The target is a SUN domain-containing protein from Naviculales.

Target sequence: MLTSAFTSFPGRASSILQKNAKVYGPKHALDIEKSSSCWNSDGTQENCQWFVVDFNRPVEPYQVNVQFQAGFSVETCTVALKTSENDAWEPVDELEFHDVHEIQTKNLREMKPCTALKLTLEDFTDFYGRVTIYRIEVWGKELVQG

Starting binder sequence: QNYPPYNDPPIILIFEEFEDLERRLEEAEEAGDEEKAEEVRELIRKSLKKLEKHLEYIEKLAKYQ

Predicted starting complex, target first:
């Protein structure tokens, strides 16, 4: 699991409820030790929220697992990878999620070496555009540094 | 033992939106705006579904203590 339970990876998110990262921040979505720990976004008038996992090492993701709070979820998610430091985000898949709280496992259609992964979250089930995520897991290969 | 609801962000957000939607419904009804009133009633029904789904999650969480 590229998102290890023993280290808090730097997660970045489009918004954080009340800008209170300590209570609602993206780190909670990467903390698999606490089942009730979650990232809570703010509301938005835009068509998406996003979440970025910075691996800071060469990896090749093949599976993403996401656990939403039902009612604060999304039905569509674009997965993009940062394949080099200066490249734009490269889209590699478009995932469909159900509005349920059970963890949902998605195998990626394209697998490429990268140093970061971005989830672009669209088609909100909350009419204020809020998203709550209890868990994001990224599974993949650790690559030998080249 | 973990009792999630008292500091649980989804439960807080759901109750805050109930207050907002109730106010919006009263405003629409006082204005005689039946189209807006029905729009707000639909949002209230969706908010009740959020509460129901969240209570199912809380019940599952309590089983894993």
């Amino acid at each position: 699991m590229l998102t290890s339970a023993f280290t808090s990876f730097p997660g970045r998110a489009s918004s954080i409820l009340q800008k209170n990262a300590k209570v609602y921040g993206p780190k909670h979505a990467l903390d698999i030790e606490k089942s009730s720990s979650c990232w809570n976004s703010d509301g938005t008038q835009e068509n998406c929220q996003w979440f970025v996992v910075d691996f800071n090492r060469p990896v090749e993701p093949y599976q993403v697992n996401v656990q939403f709070q039902a009612g604060f979820s999304v039905e569509t998610c674009t997965v993009a990878l940062k394949t080099s430091e200066n490249d734009a985000w490269e889209p590699v898949d478009e995932l469909e999620f159900h509005d349920v709280h059970e963890i949902q496992t998605k195998n990626l259609r394209e697998m490429k070496p990268c140093t970061a992964l971005k989830l672009t979250l669209e088609d909100f089930t909350d009419f204020y555009g809020r998203v709550t995520i209890y868990r994001i897991e990224v599974w993949g290969k650790e690559l030998v540094q080249g | 033992q973990n009792y999630p609801p008292y500091n649980d962000p989804p439960i807080i957000l759901i109750f805050e939106e109930f207050e907002d939607l109730e106010r919006r419904l009263e405003e629409a009804e006082e204005a005689g705006d039946e189209e807006k009133a029905e729009e707000v009633r639909e949002l209230i029904r969706k908010s009740l579904k959020k509460l129901e789904k969240h209570l199912e999650y809380i019940e599952k969480l309590a089983k894993y203590q």

All structures and outcomes here are computed predictions, and none has been measured experimentally.

## Design 1: K50S

The predicted result of K50S is a loss in affinity relative to the starting binder. It replaces a long, positive side chain in the binder's second helix with a small polar one. Neither binder is placed reliably on the target, so contacts cannot explain the difference.

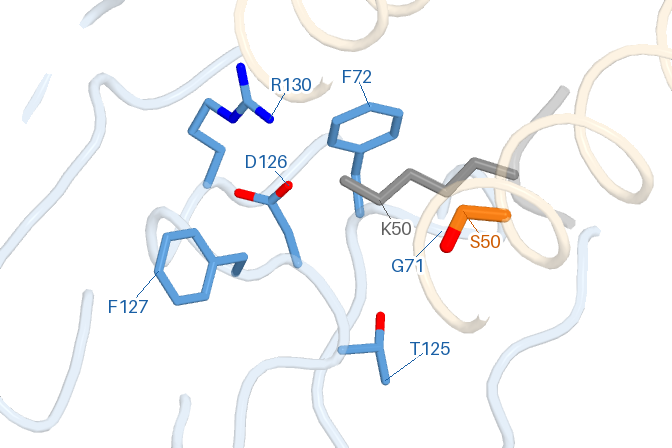
K50S near target G71, F72, D126 and R130, with the old side chain gray, the new one orange and target residues blue. These views use one predicted model apiece and draw its polar contacts as dashes; a bond that most other predictions lack is treated as absent in the text.

## Design 2: L13E

Consider L13E, in the first helix: predicted affinity is lower than for the starting binder. A hydrophobic side chain becomes acidic, but the binding position is again uncertain before and after.

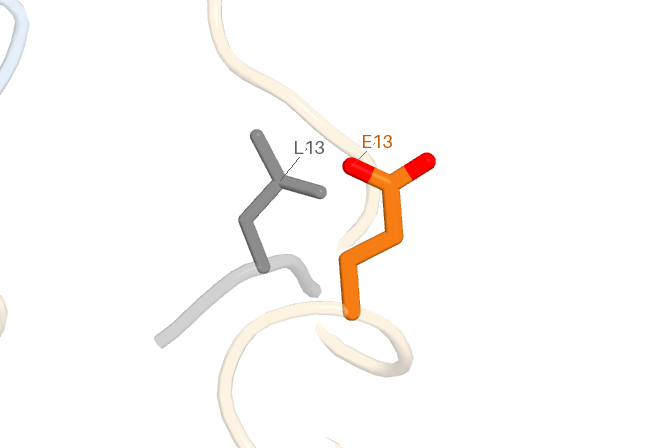
L13E, with the old binder laid onto the new pose and no target residue close enough to draw.

## Design 3: H54I/Y57F

When H54I/Y57F is modelled, the complex is stabilized and gains a well-defined arrangement. On the second helix, I54 rests against target Q69 and F72, and F57 against target H101 and Y134. Both substitutions remove polar groups, which plausibly suits this ring-rich surface, though their contributions cannot be separated. This becomes the best design so far.

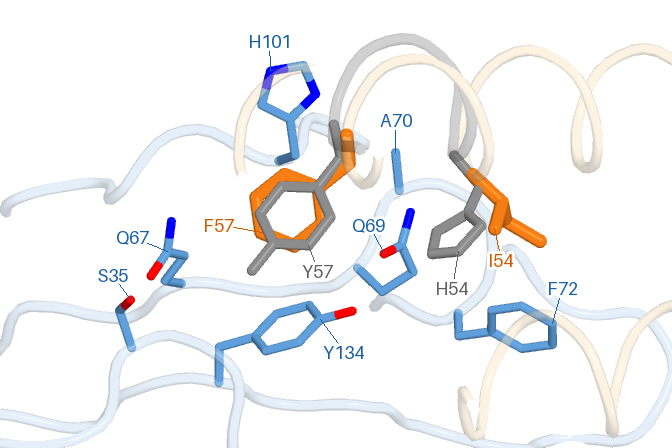
H54I/Y57F beside target Q69, F72, H101 and Y134.

## Design 4: L21F/S47V

When L21F/S47V is introduced into the best design so far, predicted binding declines. Previously, L21 in the first helix grazes target F127 and Y128, and S47 in the second grazes F127. The variant has no dependable placement, and either bulkier side chain could be responsible. Both are dropped.

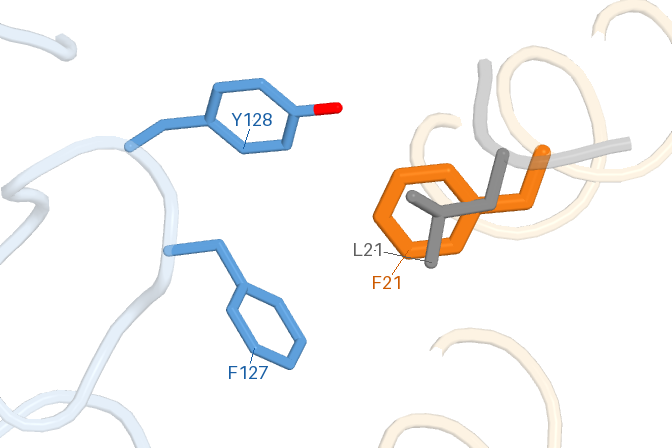
L21F beside target F127 and Y128.

## Design 5: L13G/S47K

With L13G/S47K, predicted affinity falls and the binder's position becomes uncertain. In design 3, L13 nestles against target L17, F72 and R130, and its backbone hydrogen-bonds to R130. Glycine removes that side chain and tends to loosen helices, while K47 puts a long, charged group where serine skims target F127. Either could do harm, and neither is kept.

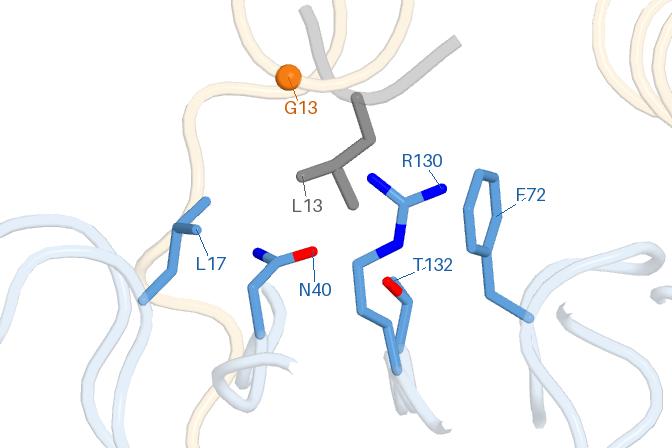
L13G laid onto the earlier pose, with target L17, F72 and R130.

## Design 6: F57A

F57A is expected to cost affinity. F57 lies against target H101 and Y134, and with alanine the binder no longer docks convincingly. This lone substitution suggests that the ring supplies contact a methyl group cannot, so F57 stays.

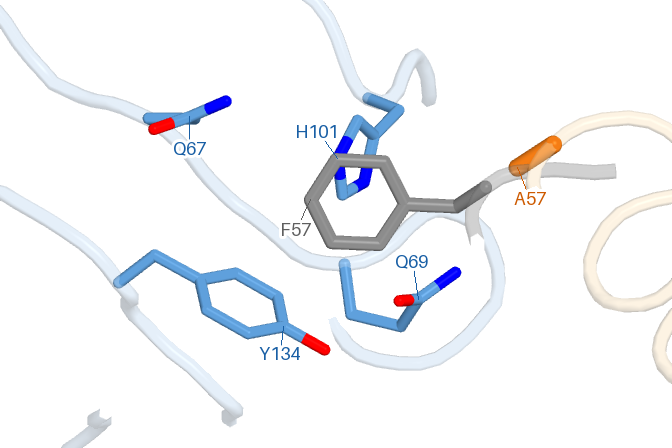
F57A beside target H101 and Y134.

## Design 7: K50V

Consider K50V: predicted affinity is far lower, and the binding arrangement is no longer clear. K50 runs along target G71 and F72 and forms a salt bridge with target D126, despite the like charge of target R130 nearby. Valine, like serine in design 1, lacks both the reach and the charge, which may explain why lysine is favored. K50 stays.

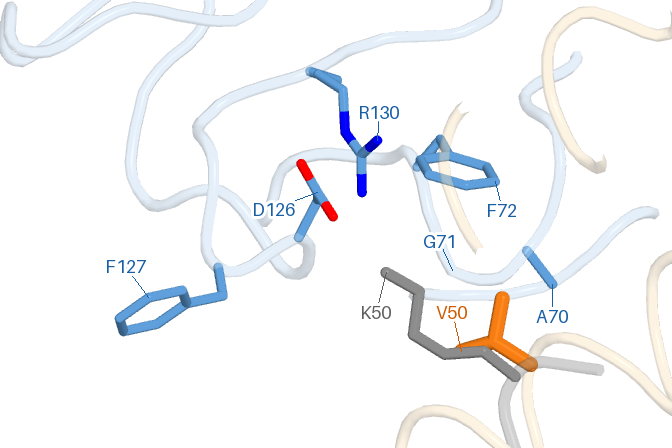
K50V among target G71, F72, D126 and R130.

## Design 8: K53N/L61A

When K53N/L61A is modelled, the complex is destabilized and poorly defined. On the second helix, K53 touches target A70 and forms a salt bridge with target D99, while L61 meets target S36. Asparagine removes the charge and alanine shortens the nonpolar side chain, so either could account for the loss. Both are dropped.

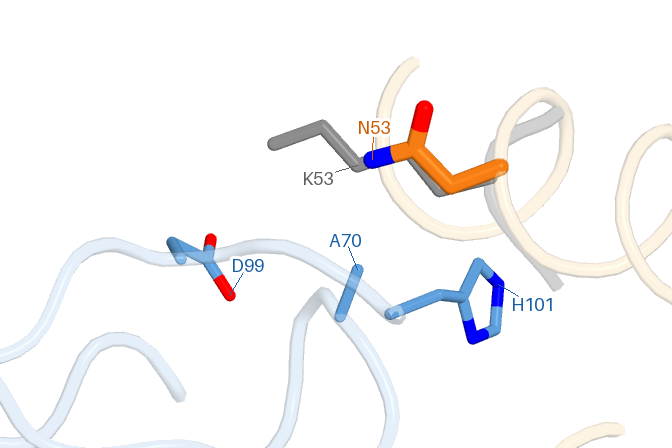
K53N near target A70, D99 and H101.

## Design 9: S47N/E56L

When S47N/E56L is introduced, predicted binding weakens. The substitutions enlarge the serine near target F127 and remove the charge of a second-helix glutamate lying against target H101. The variant cannot be placed reliably, so the cause is unresolved. Design 3 remains the best design so far.

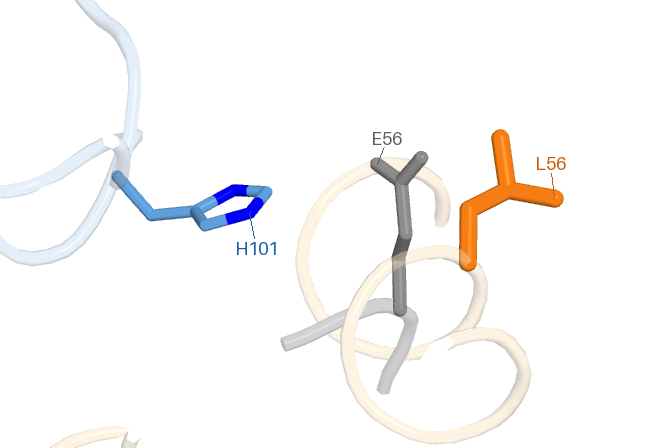
E56L beside target H101.

## Design 10: L13V/E17R

With L13V/E17R, predicted affinity falls sharply and the placement becomes doubtful. Binder E17 lies against target F127 and Y128 and forms a salt bridge with target R130, although acidic target D126 is close. Arginine would turn that bridge into a repulsion, while valine shortens the reach of position 13 toward target L17 and F72. Either may contribute, and neither is kept.

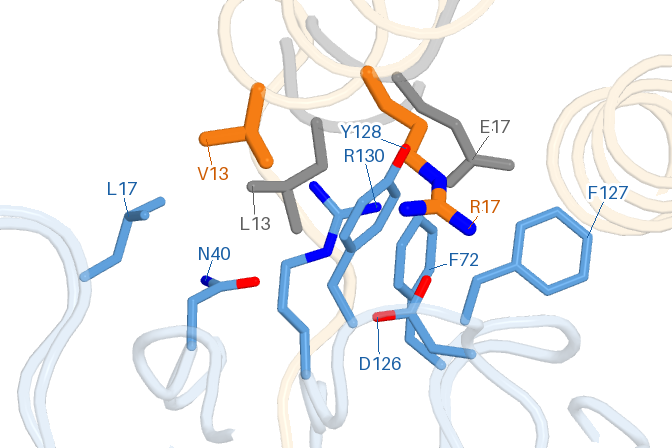
L13V/E17R laid onto the earlier pose, with target L17, F72, D126, F127, Y128 and R130.

## Design 11: L43M

The prediction for L43M is a gain in affinity. Both side chains at this second-helix position lean on target F127, and elsewhere binder P10 loses contact with target F72. The contacts do not explain the gain, though flexible methionine may fit the aromatic ring better. This is now the best design so far.

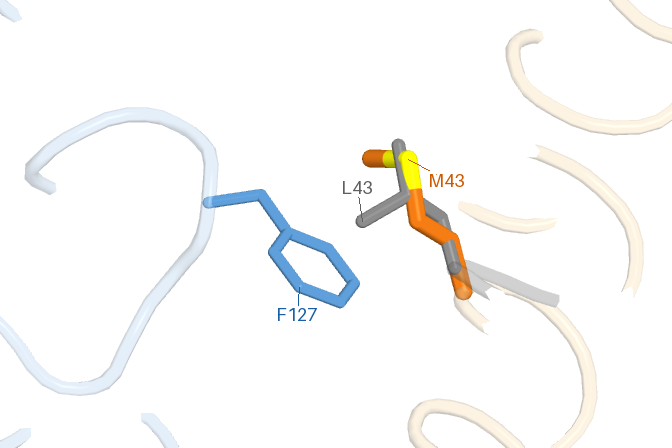
L43M beside target F127.

## Design 12: S47T

Consider S47T: predicted affinity is much lower than for design 11. Threonine, like serine, only brushes target F127. Binder P10 regains target F72, but the L13 backbone loses its hydrogen bond to target R130, suggesting that the extra methyl group shifts the binder. The valine, lysine and asparagine variants also fit a preference for a small residue here, although each had a second substitution. S47 stays.

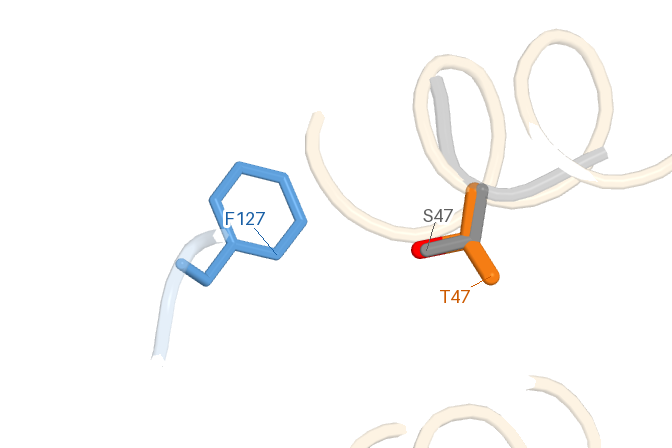
S47T beside target F127.

## Design 13: P9G

When P9G is modelled, the complex is stabilized. P9, early in the first helix, presses against target Y24 and N40, whereas glycine only grazes these and target L17. New contacts form nearby: binder N7 meets target Y24 and hydrogen-bonds to the target V23 backbone, and the binder P5 backbone hydrogen-bonds to target S36. Removing the rigid ring may let the N-terminal segment settle against the target. This becomes the best design so far.

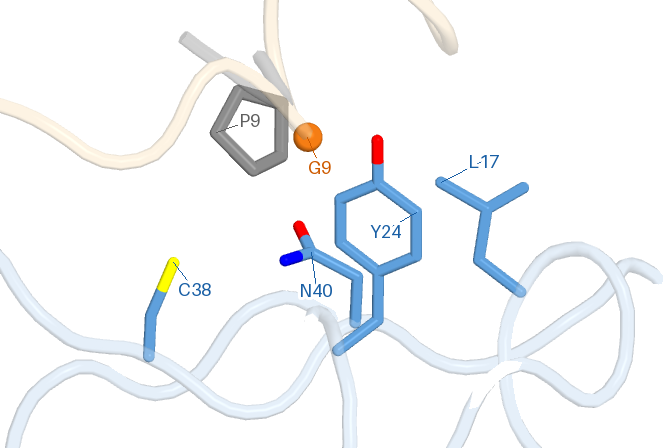
P9G among target L17, Y24, C38 and N40.

## Design 14: D20F/E56R

When D20F/E56R is introduced, predicted binding declines steeply. Phenylalanine at first-helix position 20 still touches target Y128 but cannot make the aspartate's hydrogen bond to it. Position 56 has no lasting target contact before or after. Binder N7 gains a hydrogen bond to the target C38 backbone, but binder E17, K46 and I54 lose contact with target Y128, F127 and F72, respectively. D20F is the likelier cause, though it is not tested alone. Both are dropped.

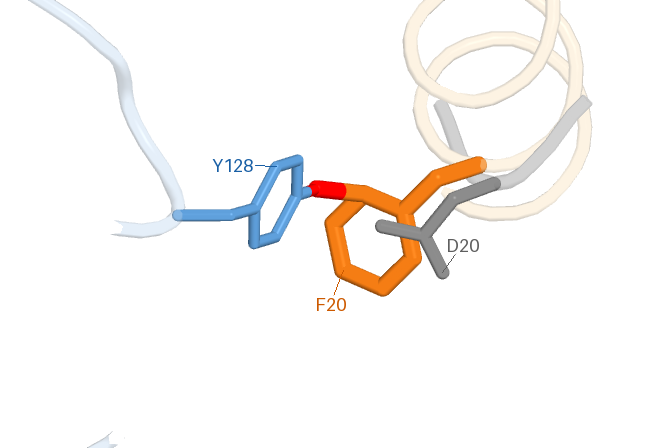
D20F beside target Y128.

## Design 15: G9H

With G9H, predicted affinity falls a long way. Histidine makes its own contacts with target V23 and Y24, but the P5 and N7 interactions gained in design 13 disappear. Like proline, it may occupy room that the binder's N-terminal segment needs. G9 stays.

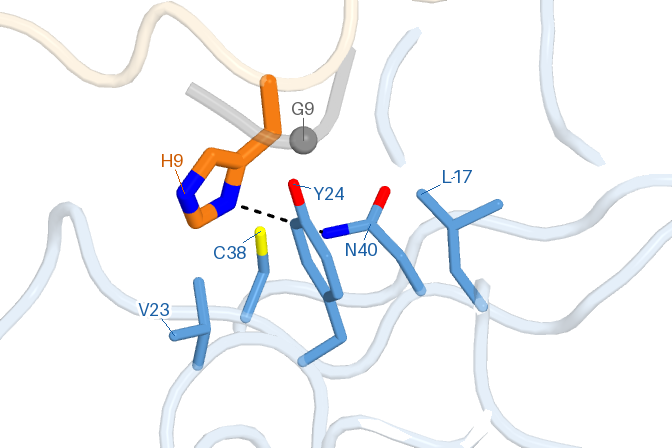
G9H among target L17, V23, Y24 and N40.

## Design 16: Y3Q

Y3Q is expected to make no real difference to affinity. Neither side chain in this N-terminal loop holds a persistent contact with the target, which fits the neutral result. Y3 is retained.

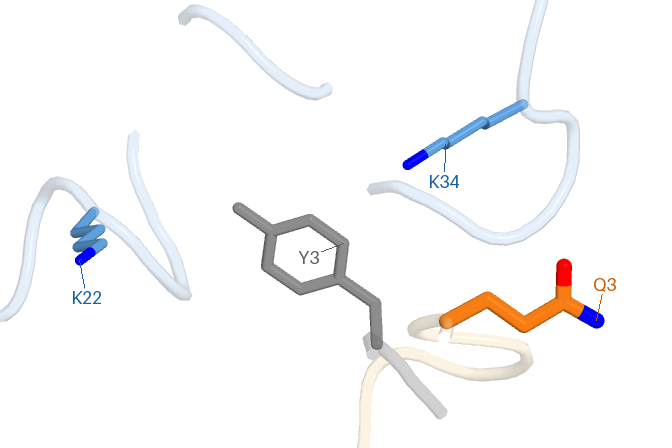
Y3Q with target K22 and K34.

## Design 17: P10T/E56L

Consider P10T/E56L: predicted affinity is lower than for design 13. In the first helix, T10 keeps proline's contact with target Q69, adds target F72 and hydrogen-bonds to target N40. Position 56 stays off the interface. However, binder E16 loses its salt bridge with target R130, which may outweigh the new contacts. Neither substitution is isolated, and neither is kept.

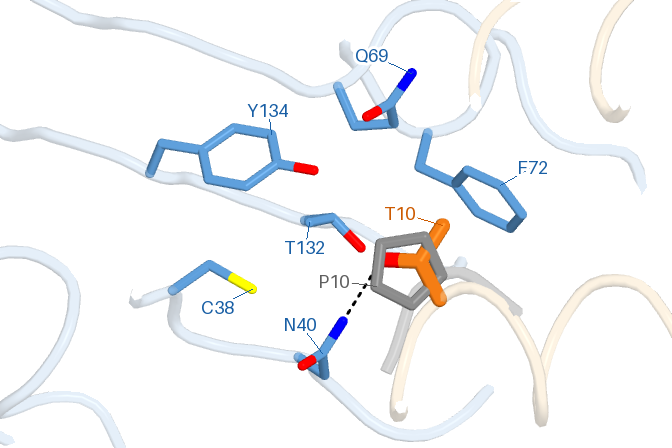
P10T among target N40, Q69 and F72.

## Design 18: E17F/F57I

When E17F/F57I is modelled, the complex is strongly destabilized. F17 still meets target Y128 and avoids the repulsion from target D126, but gives up target F127 and the salt bridge with target R130. I57 keeps target H101 but loses target Y134. The hydrogen bond from the binder P5 backbone to target S36 also goes. Both substitutions plausibly contribute, and both are dropped.

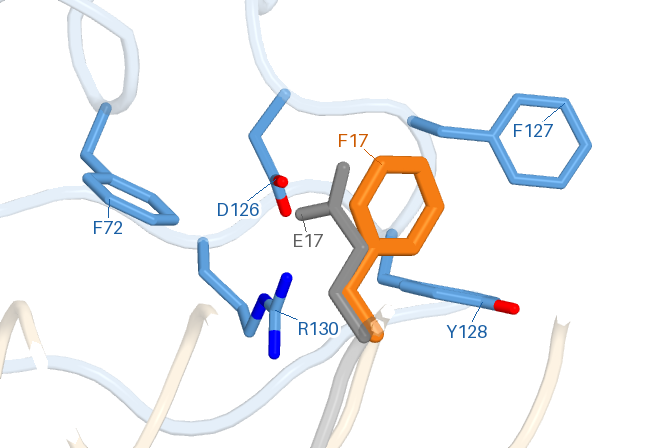
E17F near target D126, F127, Y128 and R130.

## Design 19: K60E/Y64Q

When K60E/Y64Q is introduced, predicted binding improves. Late in the second helix, E60 hydrogen-bonds to target H101 as lysine does, and also lies against it. Q64 lightly touches target S35, where tyrosine has no consistent target contact. An acidic partner may suit the histidine better, but the credit cannot be divided. Both are kept.

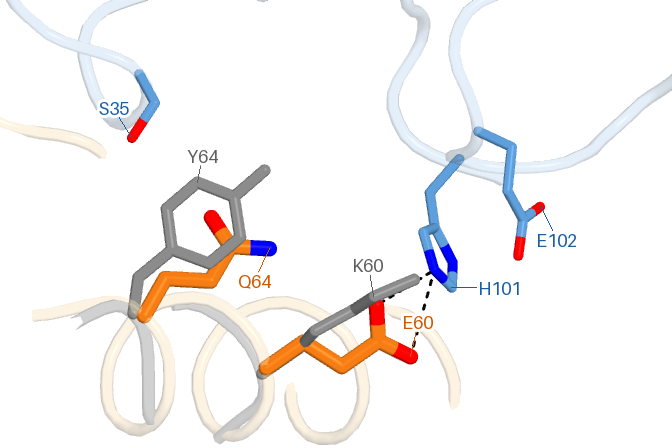
K60E/Y64Q near target S35, H101 and E102.

## What the predictions favor

Design 19 is the best overall, carrying P9G/L43M/H54I/Y57F/K60E/Y64Q. It has a well-defined modelled interface and is predicted to bind far better than the starting binder.

Final binder sequence: QNYPPYNDGPIILIFEEFEDLERRLEEAEEAGDEEKAEEVREMIRKSLKKLEKILEFIEELAKQQ

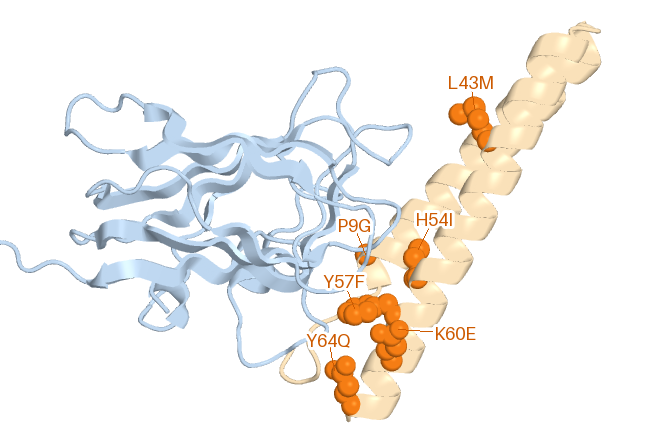
The final complex, with the target pale blue, the binder pale orange and side chains that differ from the start as orange spheres.

The predictions favor nonpolar side chains against the target's exposed rings: binder L13 and I54 at target F72, M43 at target F127, and an aromatic F57 spanning target H101 and Y134. Binder I12 and I14 extend this surface, though neither is varied.

Around these, the target appears to want specific polar partners. The clearest is a long, positive residue at binder position 50, reaching target D126. The models also favor acidic residues at binder positions 16 and 17 for target R130, and hydrogen-bonding partners at 20 for target Y128 and at 60 for target H101. These preferences are less certain because they rest on contacts and paired substitutions.

Binder positions 9 and 47 do best with small residues, glycine and serine. The predictions argue against adding bulk there, shrinking L13 or F57, or trading the charges at 17, 20 and 50 for hydrophobic groups. A new local contact is unlikely to help if it displaces interactions elsewhere along the binder.